Designing a minibinder for molybdopterin synthase

The target is the catalytic subunit of molybdopterin synthase from Desulfatibacillum, an enzyme that helps build the molybdenum cofactor.

Target sequence: MGVTAFTTEEPFDLQGFMDRFREAEDDSTGTIVMHHGKVKRPGKVVRDFSRVLLEPVLPSPEKDMQQIGQNILKKYGLNQVFIVHRIGEVHARDDVLFVAVSAVTRDIAFSGCADIVDAIKEEKILRLVEVP

Starting binder, a helical protein of 91 residues: GLREEIERYREKKIEYRGKLKEYLAGLADENPLAREQVEALGHDLDYKQLLEVAREVDESDASEEASEAAREMFKALIDHRQAIRLLALAQ

Folding the sequences together gives this model.
């Protein structure tokens, strides 16, 4: 399977994620696109929040993200999809979502990455709560 | 307000637990895992145990109906707990 998806309570190890992503790379990869979702202020509900809580509201968030990745990998013929979502307590400037996509050409890589990010947000798999 | 939301989420929890049990019972003759899950749902399960059953059902892919009921029950359990916490903080 060309899709990796998991959650973590730990700060992102971006170098480690890329190392794992590149272990499965083959000669046909022409483009890698990455999305780095971060916690930013001002917040949408609590402008000057002190922290943000990220919690699953569905029972199998990793399975749900895996399915999103598989659907979009097949839709565009992508080479790889790598999805990591942070859970637990985070603060401004922390990473929340890492998505990496590889493909033969850049047009499907850009489209695939954007579709994955949009689908994860639209599925409402996790809840974000801004805390004063 | 919050008390009405708490009752609404409690009703959803009960509804989807009932649907989940019904759908799994329809599979129990041919699916030993579904039979075990029906038996579990026949007991007084606490909050954590119900979340665990929902997770197990959703991951097993027993049927689309069972998975949807498990997902709705899980969401109702989480929302119910959150509404109770918010009510307690407001006092």
């Amino acid at each position: 399977m060309g899709v990796t998806a998991f959650t973590t309570e730990e700060p992102f190890d971006l170098q480690g994620f890329m190392d794992r992503f590149r272990e499965a790379e083959d000669d046909s990869t022409g483009t890698i696109v990455m999305h780095h979702g971060k916690v930013k202020r001002p917040g949408k509900v609590v402008r000057d929040f002190s922290r943000v809580l990220l919690e699953p509201v569905l029972p199998s968030p990793e399975k749900d993200m895996q399915q999103i990745g598989q659907n979009i990998l097949k839709k565009y013929g992508l080479n790889q999809v790598f999805i990591v979502h942070r859970i637990g307590e985070v603060h401004a400037r922390d990473d929340v979502l890492f998505v990496a996509v590889s493909a033969v050409t850049r047009d499907i890589a850009f489209s695939g990455c954007a579709d994955i990010v949009d689908a994860i947000k639209e599925e409402k798999i996790l809840r974000l709560v801004e805390v004063p | 307000g919050l008390r009405e939301e708490i009752e609404r989420y409690r009703e959803k929890k009960i509804e989807y637990r009932g649907k989940l049990k019904e759908y799994l019972a329809g599979l129990a003759d041919e699916n030993p895992l579904a039979r075990e899950q029906v038996e579990a749902l026949g007991h007084d399960l606490d909050y954590k145990q119900l979340l665990e059953v929902a997770r197990e059902v959703d991951e097993s892919d027993a049927s689309e109906e069972a998975s949807e009921a498990a997902r709705e029950m899980f969401k109702a359990l989480i929302d119910h707990r959150q509404a109770i916490r918010l009510l307690a903080l407001a006092q």

The site centres on the target's stretch from Glu55 to Asp64, which runs from a strand through a loop (Val57, Leu58, Pro59, Ser60) into a helix. Beside it lies a segment carrying Lys124, Arg127 and Val129. The binder faces this surface with its third and fourth helices.

Every structure and outcome here comes from a prediction model, and none from a binding experiment. Each mutant is compared with the current lead, initially the starting binder. Replacements are always in the binder.

1. Problem: What does glycine in place of the binder's Ser60 do? Solution: Predicted affinity falls sharply. This loop serine has no stable contact with the target, yet the mutant cannot be placed with confidence. The contacts offer no explanation, though glycine may make the loop too flexible.

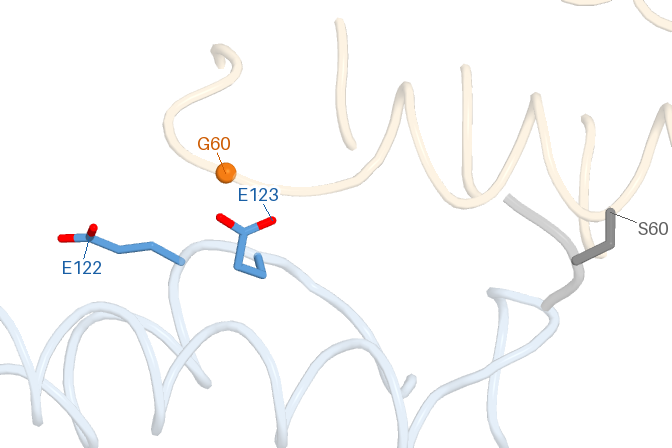
Glycine in place of binder Ser60, overlaid on the earlier pose near target Glu122 and Glu123, with the old side chain gray, the new orange and target residues blue. Here and below, any dashes link polar atoms that lie close in one sampled model; the discussion ignores those that don't recur across predictions.

2. Problem: How about serine in place of Arg71 with tyrosine in place of Phe74? Solution: The pair is expected to reduce affinity greatly. In the lead, both helix 4 residues rest on the target's Leu58 and Pro59, while Arg71 also forms a salt bridge with its Asp64 and Phe74 covers its Val57. The mutant has no reliable pose, and either replacement could be responsible.

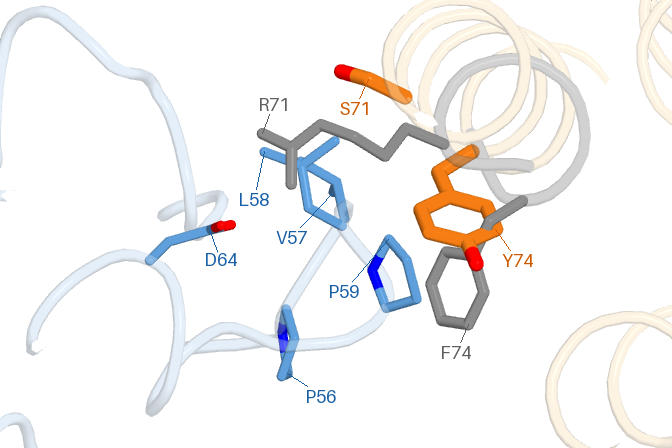
The replacements at 71 and 74, overlaid on the earlier pose by target Pro56 to Pro59 and Asp64.

3. Problem: What happens with asparagine in place of Phe74? Solution: The mutant is far inferior by the score, with no dependable binding geometry. A small polar amide is probably a poor cover for the target's nonpolar Val57, Leu58 and Pro59.

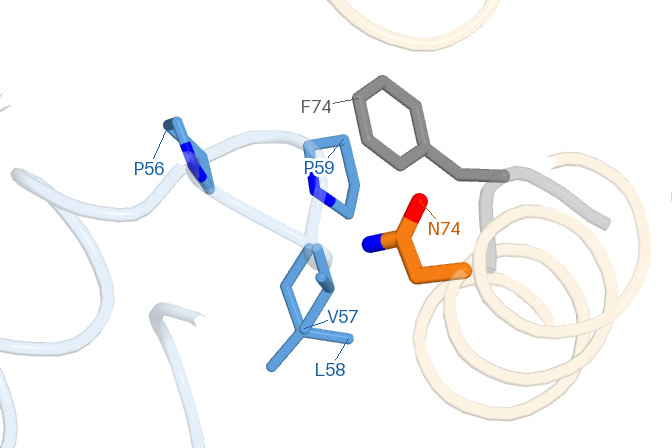
Asparagine in place of Phe74, overlaid on the earlier pose by target Pro56 to Pro59.

4. Problem: And methionine in place of Phe74? Solution: Predicted affinity again falls steeply, and the pose is uncertain. Methionine is hydrophobic but flexible, which suggests that this patch needs a particular shape as well as a greasy surface.

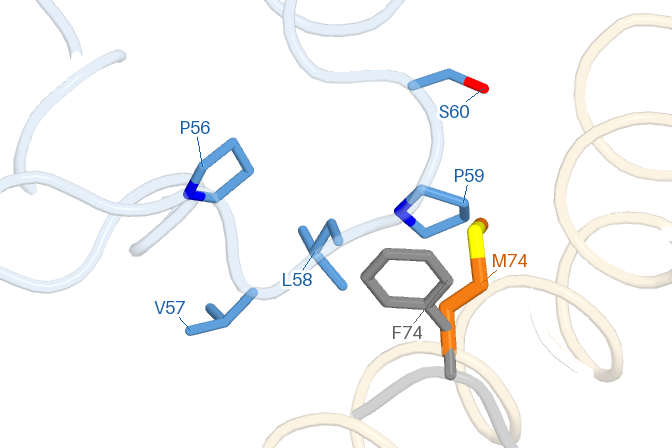
Methionine in place of Phe74, overlaid on the earlier pose by target Pro56 to Ser60.

5. Problem: What comes of proline in place of Asp58? Solution: A large reduction in affinity is expected, with no credible pose. Asp58, in helix 3, lies against the target's Pro59, hydrogen bonds to its Ser60 and makes a backbone hydrogen bond with its Lys63. Proline lacks the polar side chain and may also distort the helix.

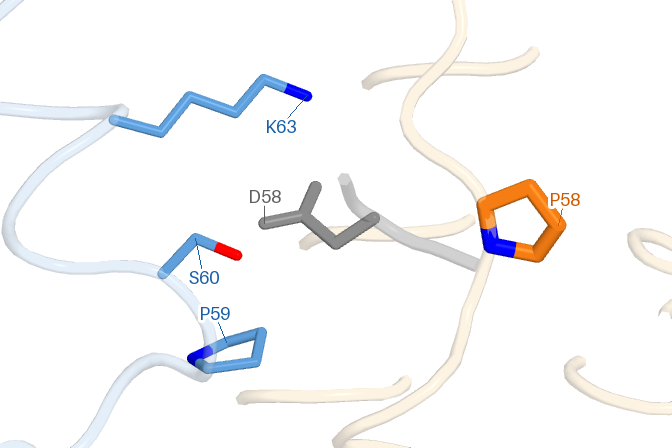
Proline in place of Asp58, overlaid on the earlier pose by target Pro59, Ser60 and Lys63.

6. Problem: What about arginine in place of Ala54 plus glutamine in place of Asp61? Solution: By the score this mutant is much inferior, and its placement is unresolved. Ala54, in helix 3, only grazes the target's Pro59, and the loop residue Asp61 pairs with its Lys63. Crowding by arginine, loss of that salt bridge, or both may be at fault.

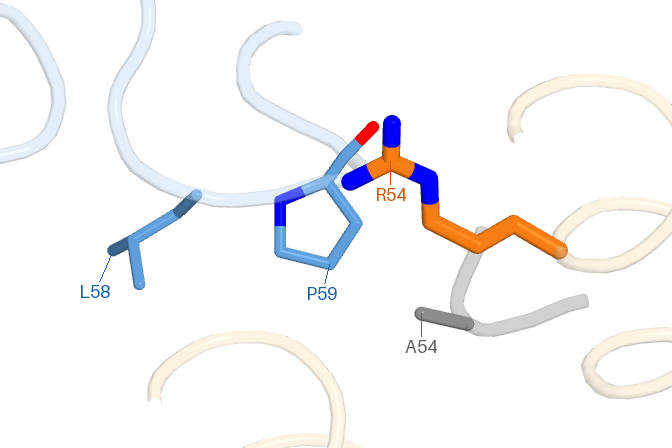
Arginine in place of Ala54, overlaid on the earlier pose by target Leu58 and Pro59.

7. Problem: How does asparagine in place of both Arg71 and Arg81 fare? Solution: Predicted affinity falls a long way, leaving no trustworthy pose. Arg81, in helix 4, just brushes the target's Glu55, so losing Arg71's packing and salt bridge looks the likelier cause, although the pair cannot establish that.

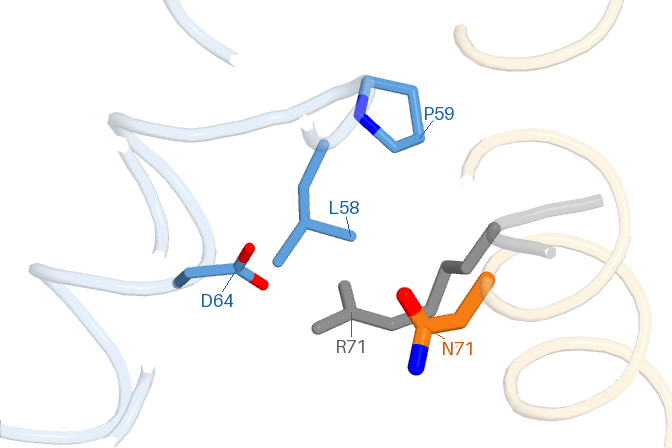
Asparagine in place of Arg71, overlaid on the earlier pose by target Leu58, Pro59 and Asp64.

8. Problem: What does serine in place of Ile78 do? Solution: Predicted affinity rises, and this mutant becomes the current lead. The isoleucine, in helix 4, packs against the target's Val57, whereas serine hydrogen bonds to its Arg127. Binder Phe74 now reaches target Pro56, binder Gln82 meets target Arg127, and binder Arg85 pairs with target Glu55. A like-charge approach between binder Lys75 and Arg127 also disappears. The smaller side chain may let the helix settle more snugly.

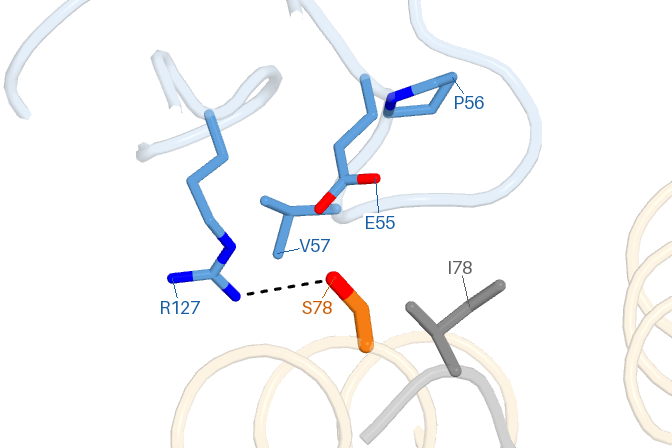
Serine in place of Ile78, with target Glu55, Pro56, Val57 and Arg127.

9. Problem: What follows from leucine in place of Glu59? Solution: It is expected to reduce affinity substantially, and no clear pose emerges. Glu59, in helix 3, has only a glancing contact with the target's Ser60, too little to explain the drop. Perhaps this polar edge suits a nonpolar side chain poorly.

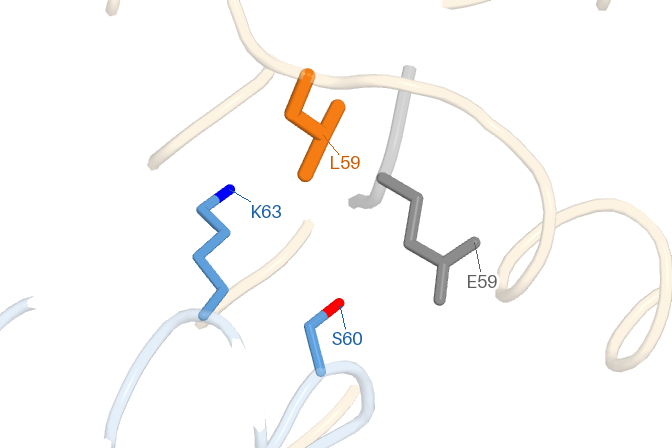
Leucine in place of Glu59, overlaid on the earlier pose by target Ser60 and Lys63.

10. Problem: How does histidine in place of Ser78 fare? Solution: The mutant is far inferior by the score and has no settled pose. Histidine can form hydrogen bonds, but its ring may not fit where serine meets the target's Arg127.

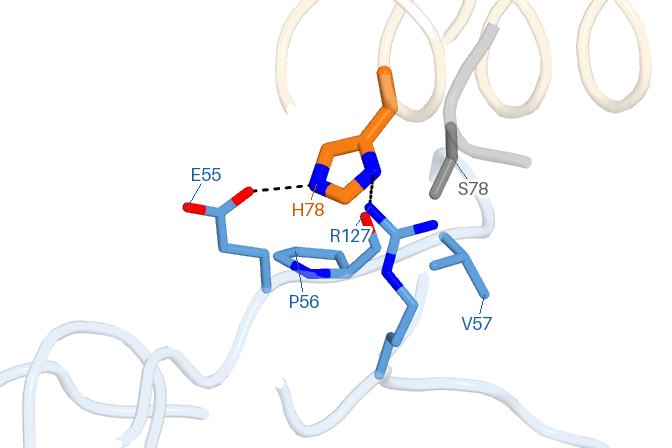
Histidine in place of Ser78, with target Glu55 to Val57 and Arg127.

11. Problem: And tryptophan in place of Ser78? Solution: Predicted affinity falls heavily, again without a reliable pose. The serine's hydrogen bond is gone and a bulky indole takes its space. With serine ahead of isoleucine, histidine and tryptophan, room here appears tight.

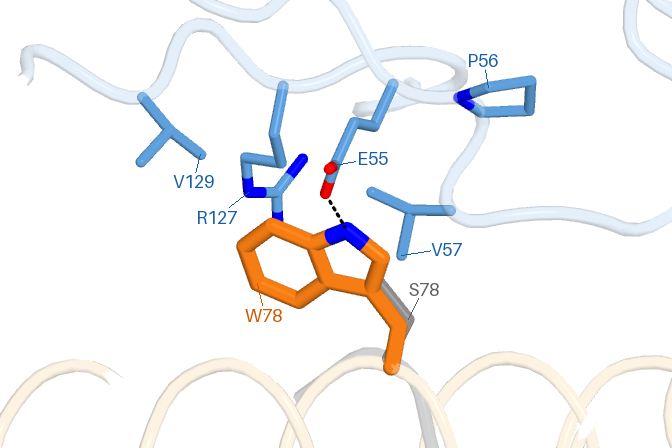
Tryptophan in place of Ser78, with target Glu55 to Val57, Arg127 and Val129.

12. Problem: What about valine in place of Glu59 with tyrosine in place of Phe74? Solution: A steep reduction in affinity is expected, and the model finds no convincing placement. Valine removes a charge near the target's Ser60, while tyrosine adds a hydroxyl to the ring covering its Pro56 to Pro59. Tyrosine is never tested alone, so its share is unknown.

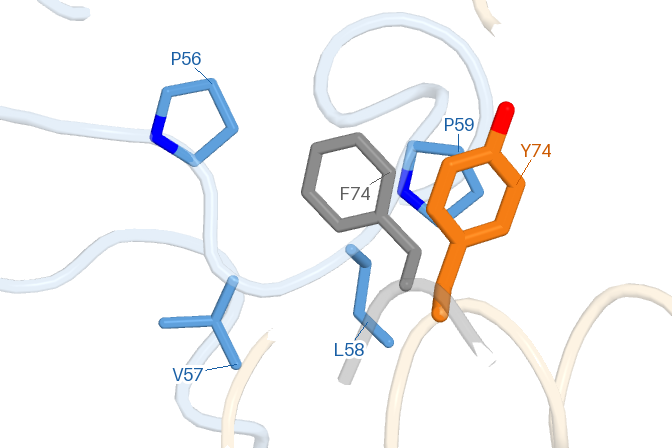
Tyrosine in place of Phe74, overlaid on the earlier pose by target Pro56 to Pro59.

13. Problem: What comes of lysine in place of Arg85 and phenylalanine in place of Leu89? Solution: The mutant is inferior by the score. Both sit in helix 4. Lysine keeps the salt bridge to the target's Glu55 but loses arginine's packing on its Val129, and phenylalanine trades the target's Val46 and Pro132 for its Val131. Binder Ser78 gains a hydrogen bond to the target's Pro56 backbone, which apparently does not offset the altered packing.

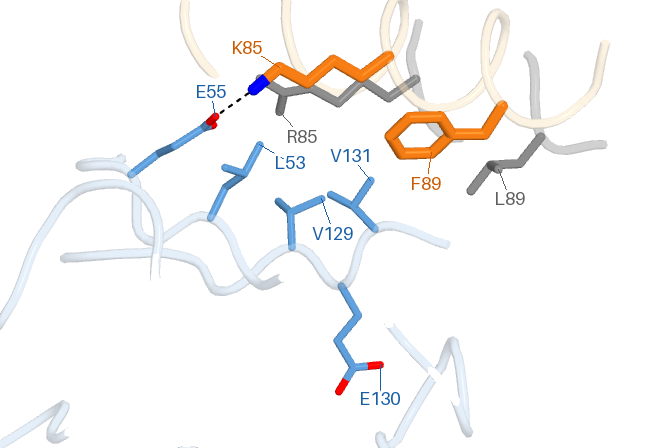
The replacements at 85 and 89, with the old binder overlaid on the new pose by target Glu55, Val129 and Val131.

14. Problem: What happens with arginine in place of both Leu51 and Lys75? Solution: The pair is expected to enhance affinity and becomes the current lead. Leu51, in helix 3, has no lasting contact, but Arg51 lies on the target's Pro56 and Pro59 and hydrogen bonds to the Pro59 backbone. In helix 4, Arg75 turns a faint touch on the target's Val57 and Leu58 into packing and bonds to its Lys124 backbone. Binder Ala54, Arg55 and Glu59 gain contacts with target Pro59, Glu62 and Ser60 respectively, though Phe74 leaves Pro56. Arginine's reach and hydrogen-bond donors plausibly suit this exposed backbone, but neither replacement can be credited alone.

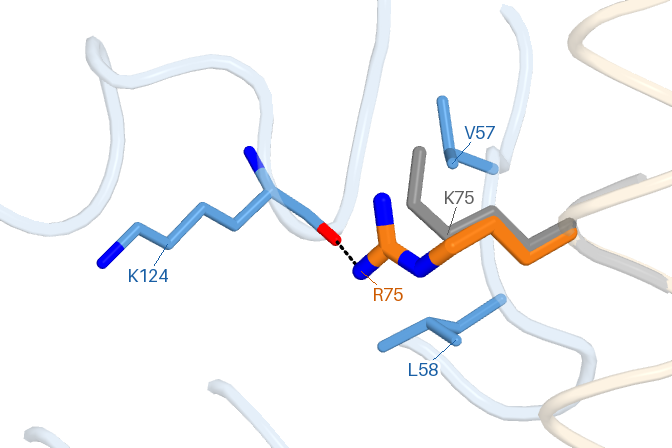
Arginine in place of Lys75, with target Val57, Leu58 and Lys124.

15. Problem: What does valine in place of Ala54 do? Solution: Predicted affinity falls. Both side chains rest on the target's Pro59, and binder Tyr47 even gains contact with target Glu55, so the contacts do not account for it. Branched valine may be less comfortable in the helix.

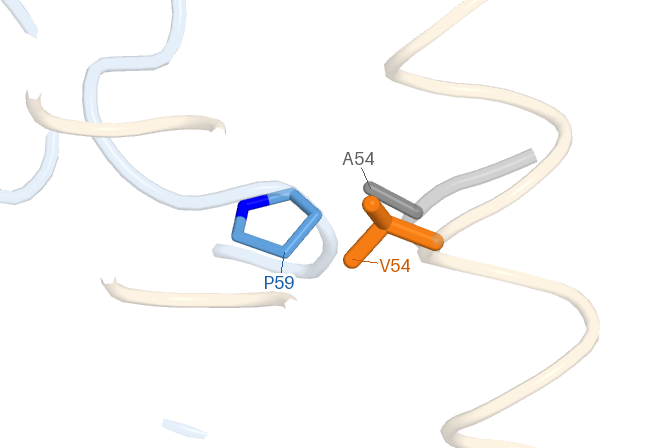
Valine in place of Ala54, with target Pro59.

16. Problem: How about phenylalanine in place of Arg71 and serine in place of Asp79? Solution: The score marks this mutant as much inferior, and its pose is doubtful. In the lead, Arg71 pairs with the target's Asp64, and Asp79, also in helix 4, with its Arg127. Neutral side chains cannot make these salt bridges, and either loss might matter.

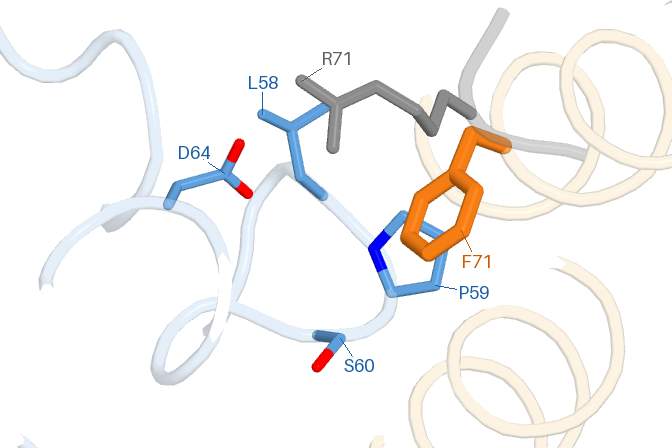
Phenylalanine in place of Arg71, overlaid on the earlier pose by target Leu58 to Ser60 and Asp64.

17. Problem: What follows from leucine in place of Phe74? Solution: It is expected to reduce affinity. Leucine still covers the target's Val57, Leu58 and Pro59, but its neighbours rearrange. Among other shifts, binder Arg51 loses its bond to the target's Pro59 backbone while binder Arg55 gains one, and binder Arg75 comes off Leu58. The flat ring seems to fit better than any substitute tried.

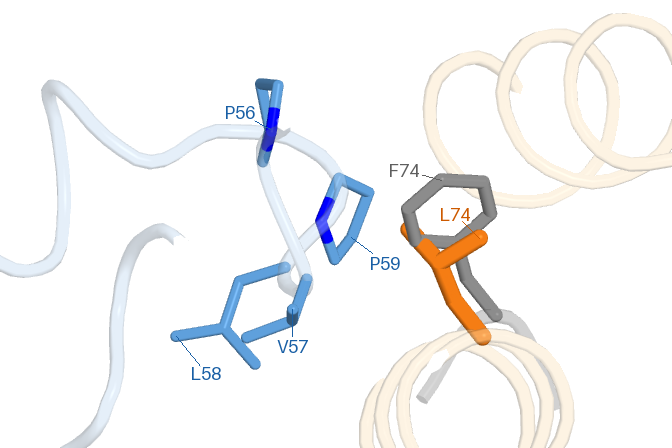
Leucine in place of Phe74, with target Pro56 to Pro59.

18. Problem: What does lysine in place of Glu15 do? Solution: Predicted affinity rises, making this the current lead. Neither side chain at this helix 1 position has a sustained target contact. Binder Phe74 regains the target's Pro56, while binder Arg85 comes near the like-charged target Arg127. The effect is presumably indirect, and the contacts leave its cause open.

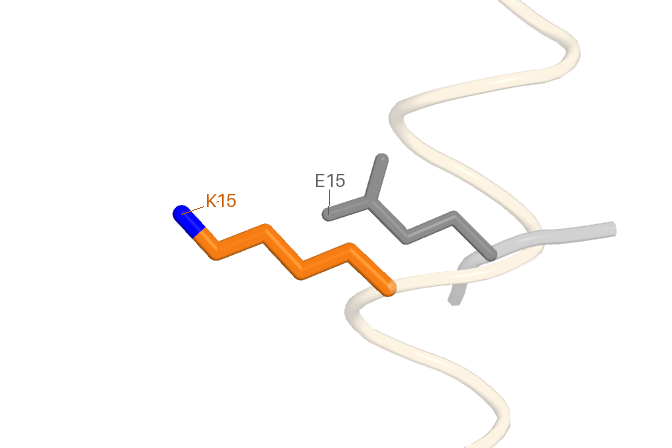
Lysine in place of Glu15, with the old binder overlaid on the new pose and no target residue near enough to draw.

19. Problem: What about histidine in place of Gln82? Solution: Predicted affinity is essentially unchanged, and the current lead stays. Either side chain packs from helix 4 against the target's Arg127. Binder Arg55 loses its salt bridge to target Glu62 while binder Arg85 moves away from Arg127, changes that may cancel.

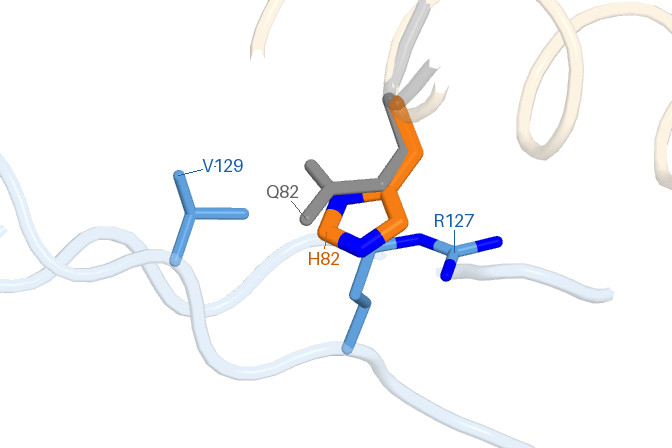
Histidine in place of Gln82, with target Arg127 and Val129.

The best design is mutant 18, which carries Lys15, Arg51, Arg75 and Ser78. It is far superior to the start by the score, and its interface is predicted with confidence.

Final sequence: GLREEIERYREKKIKYRGKLKEYLAGLADENPLAREQVEALGHDLDYKQLREVAREVDESDASEEASEAAREMFRALSDHRQAIRLLALAQ

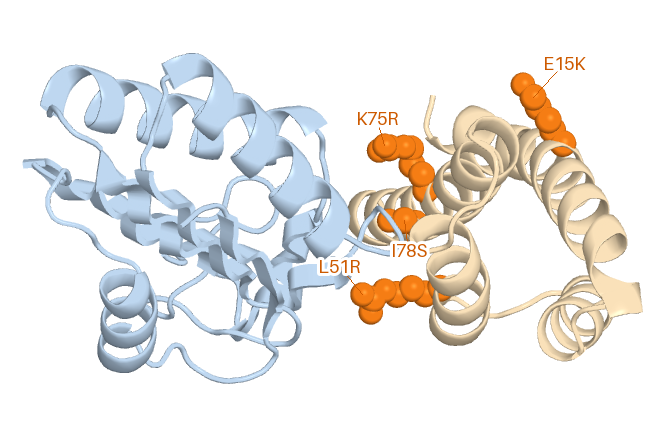
The final complex, with the target pale blue, the binder pale orange and side chains that differ from the start as orange spheres.

What does this target want? The predictions favor close cover of its Pro56 to Pro59 stretch, with binder Phe74 at the centre, a small Ala54 against Pro59, and arginines at 51, 71 and 75 packing around them. At binder position 78 they favor a small polar serine that can hydrogen bond to target Arg127.

Complementary charges ring this core in the model: binder Arg71 with target Asp64, Asp58 with Lys63, Arg55 with Glu62, Asp79 with Arg127, and Arg81 and Arg85 with Glu55. Binder Leu89 adds nonpolar contact with target Val46, and position 82 accepts glutamine or histidine.

The predictions argue against replacing Phe74, adding bulk at 54 or 78, putting proline at 58 or a nonpolar side chain at 59, and probably against removing Arg71, which is only tested alongside other replacements. They also favor serine over glycine at binder position 60 and lysine over glutamate at 15, although neither position steadily touches the target.